Student: The target is a DUF1036 domain-containing protein from Rhodobacterales: MGAATFFAIATPGAAIASLSLCNQSYDVLNIAIAEPHGAEFVTSGWWRVAPNQCATLRPEALQARYYYIFAADVFGNEALPGSTPMCIATGKFEIEGQQDCLIRGYLDARFYEIDTQQQDNWTVFVAPRP

The starting antibody Fv, numbered sequentially along each chain, is: VH: QVQLKQSGAELMKPGASVKISCKATGYTFTNQLMEWVKQRPGHGLEWIGEINLGNGKTNYNEKFKGKATLTADTSSNTAYMQLSSLTSEDSAVYYCARKVKRQKSPYVQSREYFWGQGTSVTVSS VL: DIQLTQSPASLSASVGETVTITCRASGNIGIFVAWYQQKQGKSPQLLVYNINILADGVPSRFSGSGSGTQYSLKINSLQPEDFGNYYCQHEGKKSSTFGGGTKLELK

The predicted pose of the binder on its target:
Amino acid sequence: MGAATFFAIATPGAAIASLSLCNQSYDVLNIAIAEPHGAEFVTSGWWRVAPNQCATLRPEALQARYYYIFAADVFGNEALPGSTPMCIATGKFEIEGQQDCLIRGYLDARFYEIDTQQQDNWTVFVAPRP
Amino acid sequence: QVQLKQSGAELMKPGASVKISCKATGYTFTNQLMEWVKQRPGHGLEWIGEINLGNGKTNYNEKFKGKATLTADTSSNTAYMQLSSLTSEDSAVYYCARKVKRQKSPYVQSREYFWGQGTSVTVSS
Amino acid sequence: DIQLTQSPASLSASVGETVTITCRASGNIGIFVAWYQQKQGKSPQLLVYNINILADGVPSRFSGSGSGTQYSLKINSLQPEDFGNYYCQHEGKKSSTFGGGTKLELK
């Protein structure tokens, strides 16, 4: 008889993925994010996103207007060019502050600015490189 | 190109209400947020609040809650600000403004901030 | 609420001079700091955002700097078109604050 099984217990369409990235390029992408925490940014990485897949980068409602994303393929080529310098590291990381990256033993990377226009969720699409 | 055209100057009596319009032309899909700013003579700029033209959501400076009401008509891409219970302290030039993110080249982003021409409101008795 | 205090309130300078305008915040404000120029009778125009990024079309003689609670706009080799009013701005969480302004006049 009809699937009286519990498909109505949860409303999966109500999930709030606050910041998501969809990879529409042909490459596997390594993703880092920067988000404001008080007066400083915290950068974190890495998310690995395969072609034609999406990932939730931040699962809670957005609390700021501007967020920053760094995306590169597995060869280090930038897939989402930006102009905002932030700190990254080669392995898994969570870094406070965006100044003096090299002195602190980190790397500089240019992050892409996302203007969420104060909305509670946002999706970034990464297109193939020209 | 984005342009913001505001309604004309208003001469008002104390206690009245006034509604100022700001029509955006050359709209882009990347920016739905319209901001409002007050400038009194001899004073600087004061942020009043903002409205999303797509969904009508607002954020207000606490100082202007109860004084200013922001609304929008998404079909005409026009924002409105109503000022109530006017006093001489409401005499000012009021601007609408809009920030737009631009991708100038594959590797360069920029931000532009478009302002209306201003609407002068004068409150006299 | 964050307050921004600009100094000086007024400044006289000659063409070719270098000037610096400062903006002090009542608390740490991070990177969302912008600078505007406003000529008499005109709307404000963006010069710098995110501390030190020049807006499109702004000459390289303008530069921004700062961190924490103290931020500056520097204008090297003033030109006649640089005289006017200058404002700093902080974009906060769903809010915004402007400084009180600095009037830059030809000496």

Tutor: The structures, and every verdict on whether binding improves, declines or holds, come from computation rather than measurement.

Student: What happens with VH L33→V / VH E50→D?

Tutor: Predicted binding is about the same, so the parent, our best design so far, stays. In CDR-H1, the shorter valine still rests against target Q117 and Q118 but no longer reaches R65. VH position 50, in CDR-H2, only grazes Q118 with either acid.

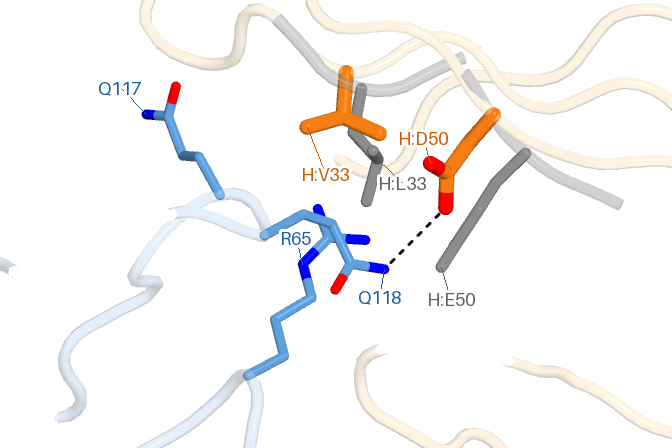
VH L33→V / VH E50→D beside target R65, Q117 and Q118, with old side chains gray, new ones orange and target residues blue. Each close-up shows one of several predicted models, with close polar atoms joined by dashes; only those that persist from model to model count as bonds in the text.

Student: And VH K101→Y / VH V108→K / VL K94→Y?

Tutor: Predicted affinity rises, and this becomes the parent. In CDR-H3, VH K101 hydrogen-bonds to target Y112 and the E113 backbone. Tyrosine instead lies against E113 and D115 and hydrogen-bonds to both, offering a broad ring with a polar tip. VH K108 only brushes target P81, and VL Y94 loosens contact with Q118. That suggests VH Y101 is the main contributor, though this step doesn't isolate it.

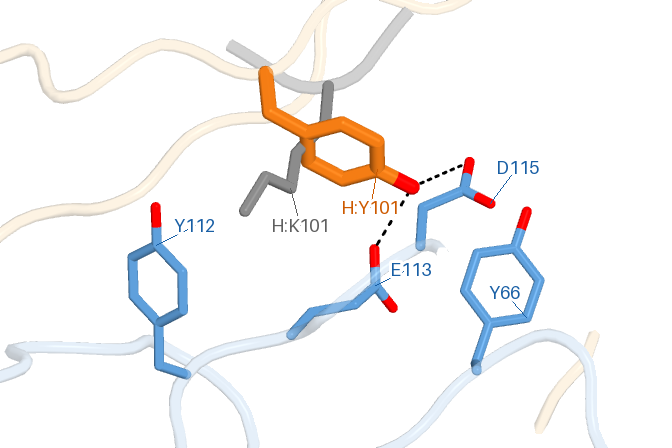
VH K101→Y with target Y66, Y112, E113 and D115.

Student: What about VH T30→H / VH Y101→V / VH R111→S?

Tutor: Predicted binding is much weaker. Valine gives up the tyrosine's hydrogen bonds and packing at target E113 and D115, while serine loses the arginine's salt bridge to E113. VH position 30 also loses a backbone hydrogen bond to target Q117. Stripping partners from the acidic patch is a plausible cause, but the three effects can't be separated.

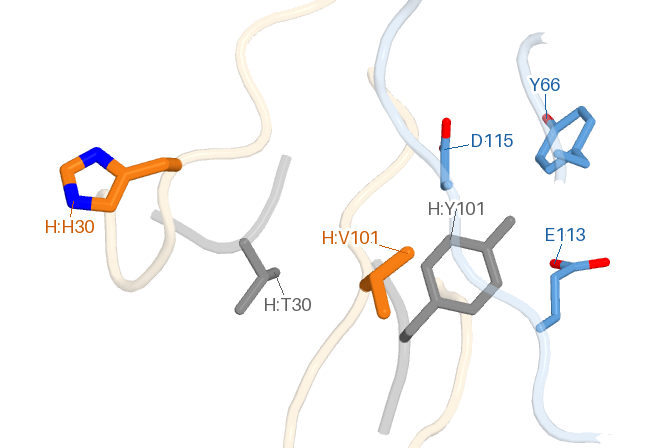
VH Y101→V / VH T30→H with target Y66, E113 and D115.

Student: How does VH L33→Q / VH Y101→R / VL N28→R fare?

Tutor: It is predicted to bind far worse, even though VH R101 forms salt bridges with target E113 and D115. VH Q33 sits against Q117 as leucine does, but VL R28 loses the asparagine's packing on A39. Nearby, VH Y107 shifts away from target P81 and R129. The contacts single out no cause, but matching charges evidently doesn't guarantee a gain.

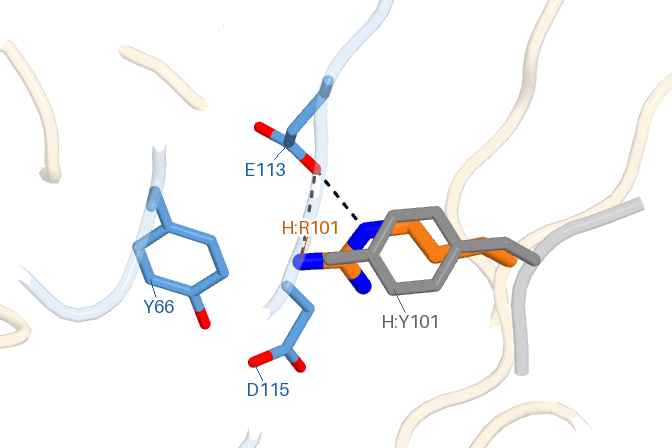
VH Y101→R with target Y66, E113 and D115.

Student: What does VL G30→L do?

Tutor: Predicted binding is stronger, and the leucine is carried forward. Glycine at this CDR-L1 position hardly meets target A39, whereas leucine nestles against P36, A39, E40 and F41. Covering that largely nonpolar surface probably explains the gain, although contacts also shift elsewhere, including a new salt bridge from VH K99 to target D115.

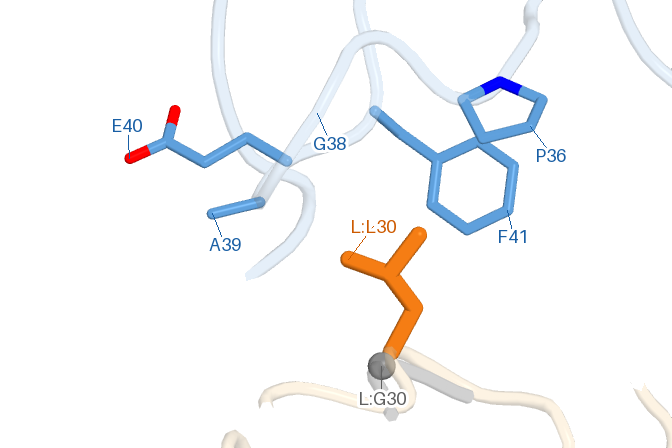
VL G30→L with target P36, G38, A39, E40 and F41.

Student: And VH Y101→H / VH P106→G / VL L30→S?

Tutor: Predicted affinity falls. Histidine preserves the tyrosine's contacts with target E113 and D115, and VH position 106 is marginal either way. The clearest loss is at VL position 30, where the small, polar serine covers only target A39. That fits the previous step, though glycine might also make CDR-H3 more flexible.

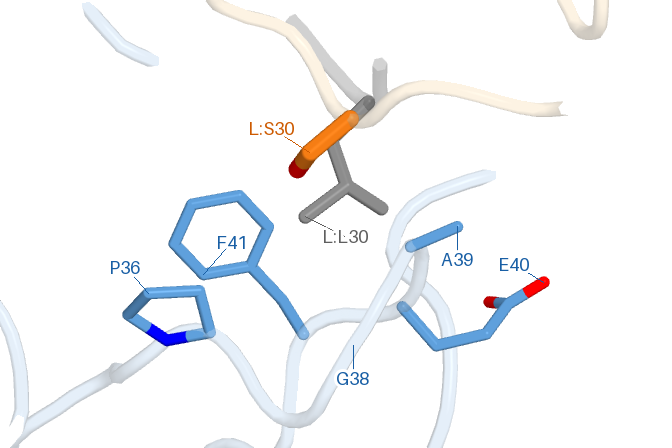
VL L30→S with target P36, G38, A39, E40 and F41.

Student: What comes of VH N31→A / VL F32→T?

Tutor: The pair is predicted to bind much worse. Alanine cannot make the asparagine's hydrogen bond to target D115, and it largely lets go of Q117. VL F32 spans two target rings, F41 and Y66, while threonine reaches only Y66. Either loss could matter.

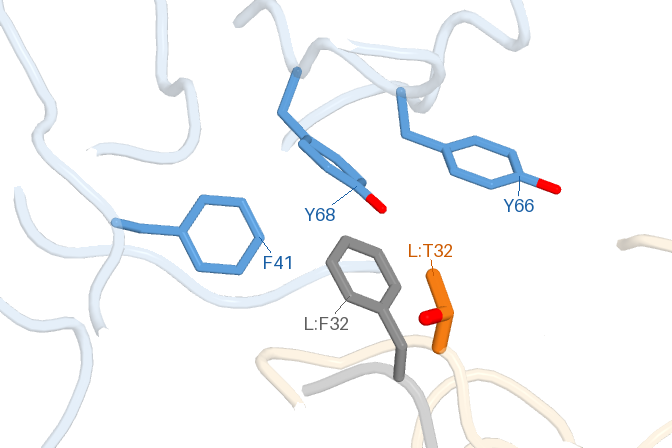
VL F32→T with target F41, Y66 and Y68.

Student: How about VL Y94→L?

Tutor: Predicted affinity hardly moves, and the parent stays. This CDR-L3 tyrosine leans on target Q118, which leucine only skims, so that contact seems to contribute little.

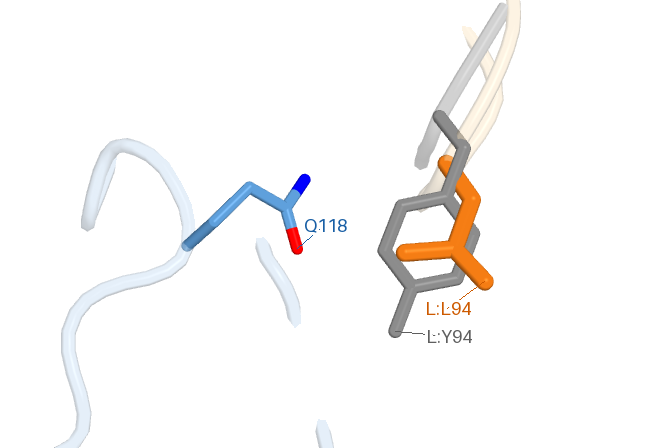
VL Y94→L with target Q118.

Student: What about VH L33→D / VL E91→Y?

Tutor: This is predicted to bind better and becomes the parent. Aspartate keeps the leucine's contact with target Q117 and adds a salt bridge to R65, despite lying near the similarly charged D115. In CDR-L3, tyrosine settles against target Y66, which glutamate scarcely meets. An acid facing arginine and a ring meeting a ring both make chemical sense, and either or both may be responsible.

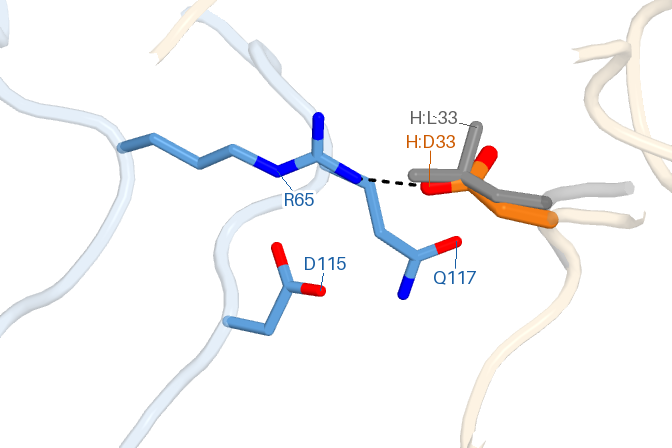
VH L33→D with target R65, D115 and Q117.

Student: And VH K108→F?

Tutor: Predicted binding is essentially unchanged, so lysine stays. It only grazes target P81, G82 and S83, while phenylalanine presses against S83. A small polar residue probably offers the ring little hydrophobic reward.

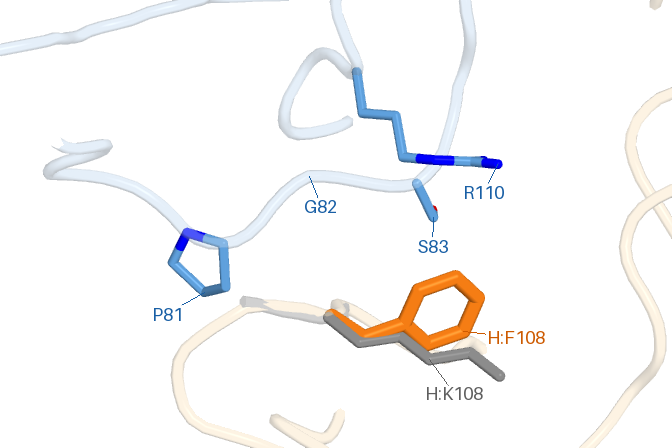
VH K108→F with target P81, G82, S83 and R110.

Student: What happens with VL L30→V / VL F32→H?

Tutor: Predicted affinity falls sharply. Valine retains target A39, E40 and F41 but misses P36. Histidine keeps Y66 and gains a hydrogen bond to Y68, yet loses F41. Both designs that replace VL F32 lose that ring contact and fare much worse, suggesting that it matters, though each includes another mutation.

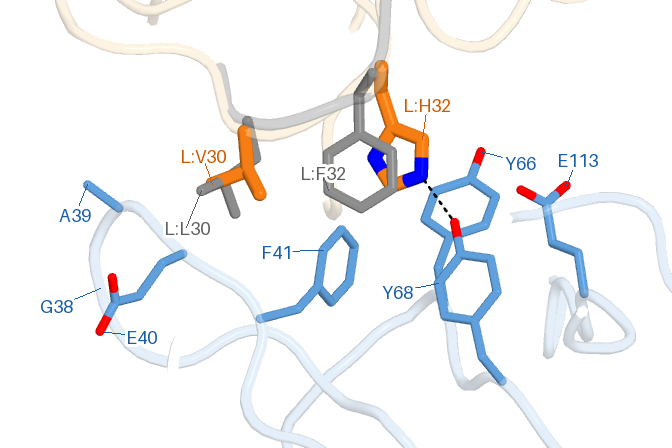
VL L30→V / VL F32→H with target G38, A39, E40, F41, Y66, Y68 and E113.

Student: How does VH K99→L / VH S105→F / VH Q109→I turn out?

Tutor: Predicted binding is far weaker. Leucine forfeits the lysine's salt bridge to target D115 and hydrogen bond to Y66. VH Q109 hydrogen-bonds to the target's E113 backbone, uses its own backbone to bond with P81 and S83, and lies against G82, Y112 and E113. Isoleucine keeps only the Y112 contact, and VH F105 finds no lasting partner. Losing this polar network in CDR-H3 is the likely cost.

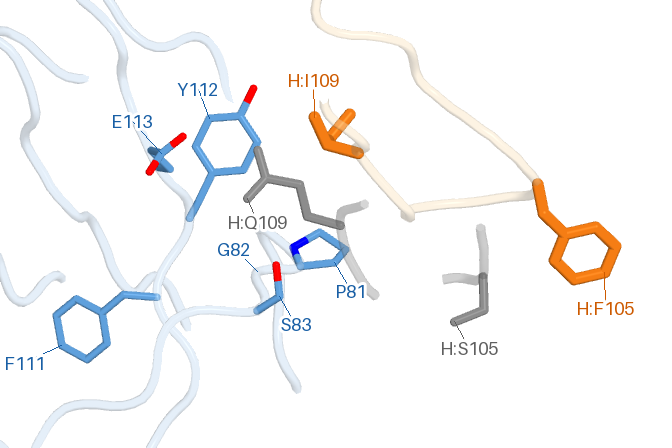
VH Q109→I / VH S105→F with target P81, G82, S83, F111, Y112 and E113.

Student: What does VL Y94→W do?

Tutor: It is predicted to bind about as well as the parent, which stays. The larger ring extends from target Q118 to R65 and Q117, but neighbouring VL K93 loses its hydrogen bond to the Q63 backbone and its packing on R65. The changes may cancel, or this position may simply be tolerant, as the leucine suggests.

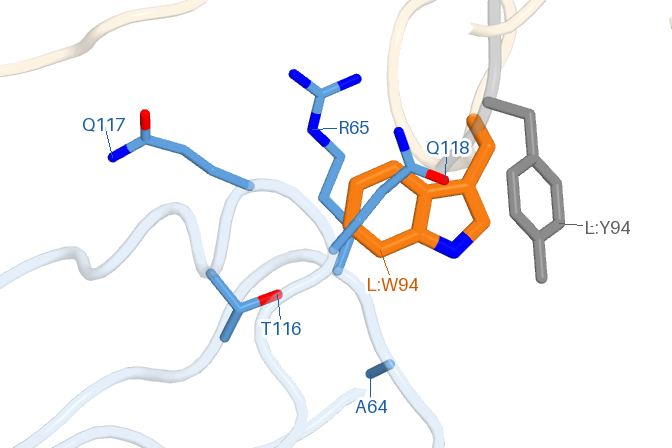
VL Y94→W with target A64, R65, T116, Q117 and Q118.

Student: And VH T30→P / VH D33→W?

Tutor: Predicted affinity stays roughly level, so neither mutation is kept. Tryptophan gives up the salt bridge to target R65 and removes a negative charge near D115. It hydrogen-bonds to the Q117 backbone and covers Q117 and Q118, while VH P30 gains a backbone hydrogen bond to Q117. The salt bridge therefore looks replaceable, at least in this combination.

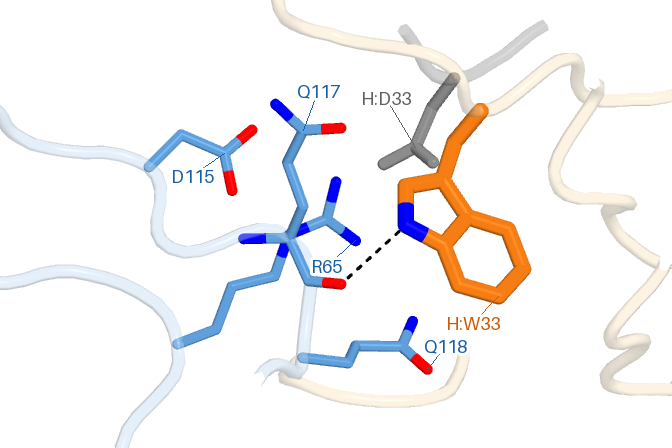
VH D33→W with target R65, D115, Q117 and Q118.

Student: Which design is best overall?

Tutor: It carries VH L33→D / VH K101→Y / VH V108→K / VL G30→L / VL E91→Y / VL K94→Y, and its predicted binding is much stronger than that of the starting design.

Its sequence is: VH: QVQLKQSGAELMKPGASVKISCKATGYTFTNQDMEWVKQRPGHGLEWIGEINLGNGKTNYNEKFKGKATLTADTSSNTAYMQLSSLTSEDSAVYYCARKVYRQKSPYKQSREYFWGQGTSVTVSS VL: DIQLTQSPASLSASVGETVTITCRASGNILIFVAWYQQKQGKSPQLLVYNINILADGVPSRFSGSGSGTQYSLKINSLQPEDFGNYYCQHYGKYSSTFGGGTKLELK

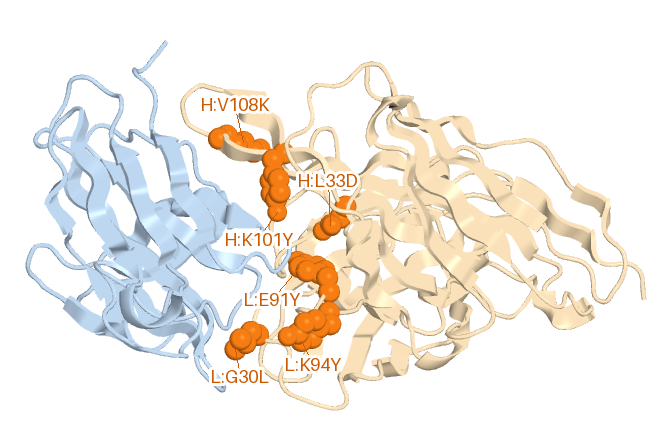
The final complex, with the target pale blue, the binder pale orange and side chains that differ from the start as orange spheres.

Student: So what does this target want from a binder?

Tutor: The predictions favor hydrophobic cover over target P36, A39 and F41, with leucine at VL 30 as the one gain traced to a single mutation. They also favor aromatic rings: phenylalanine at VL 32 across target F41 and Y66, and perhaps tyrosine at VL 91 against Y66.

Around target E113 and D115, they favor a mixture of charge and hydrogen bonding, from VH K99, R111, N31, Y101 and Q109. Target R65 pairs with the acids VH D33 and E50, although VH 33 can also accommodate a large ring. VL 94 and VH 108 tolerate the alternatives tried, with no gain from extra bulk.

The predictions argue against shrinking VL L30 or F32, replacing the polar CDR-H3 contacts with aliphatic side chains, and assuming that more salt bridges must help. Those warnings rest on combined mutations, so they are firmer for each patch than for any single residue.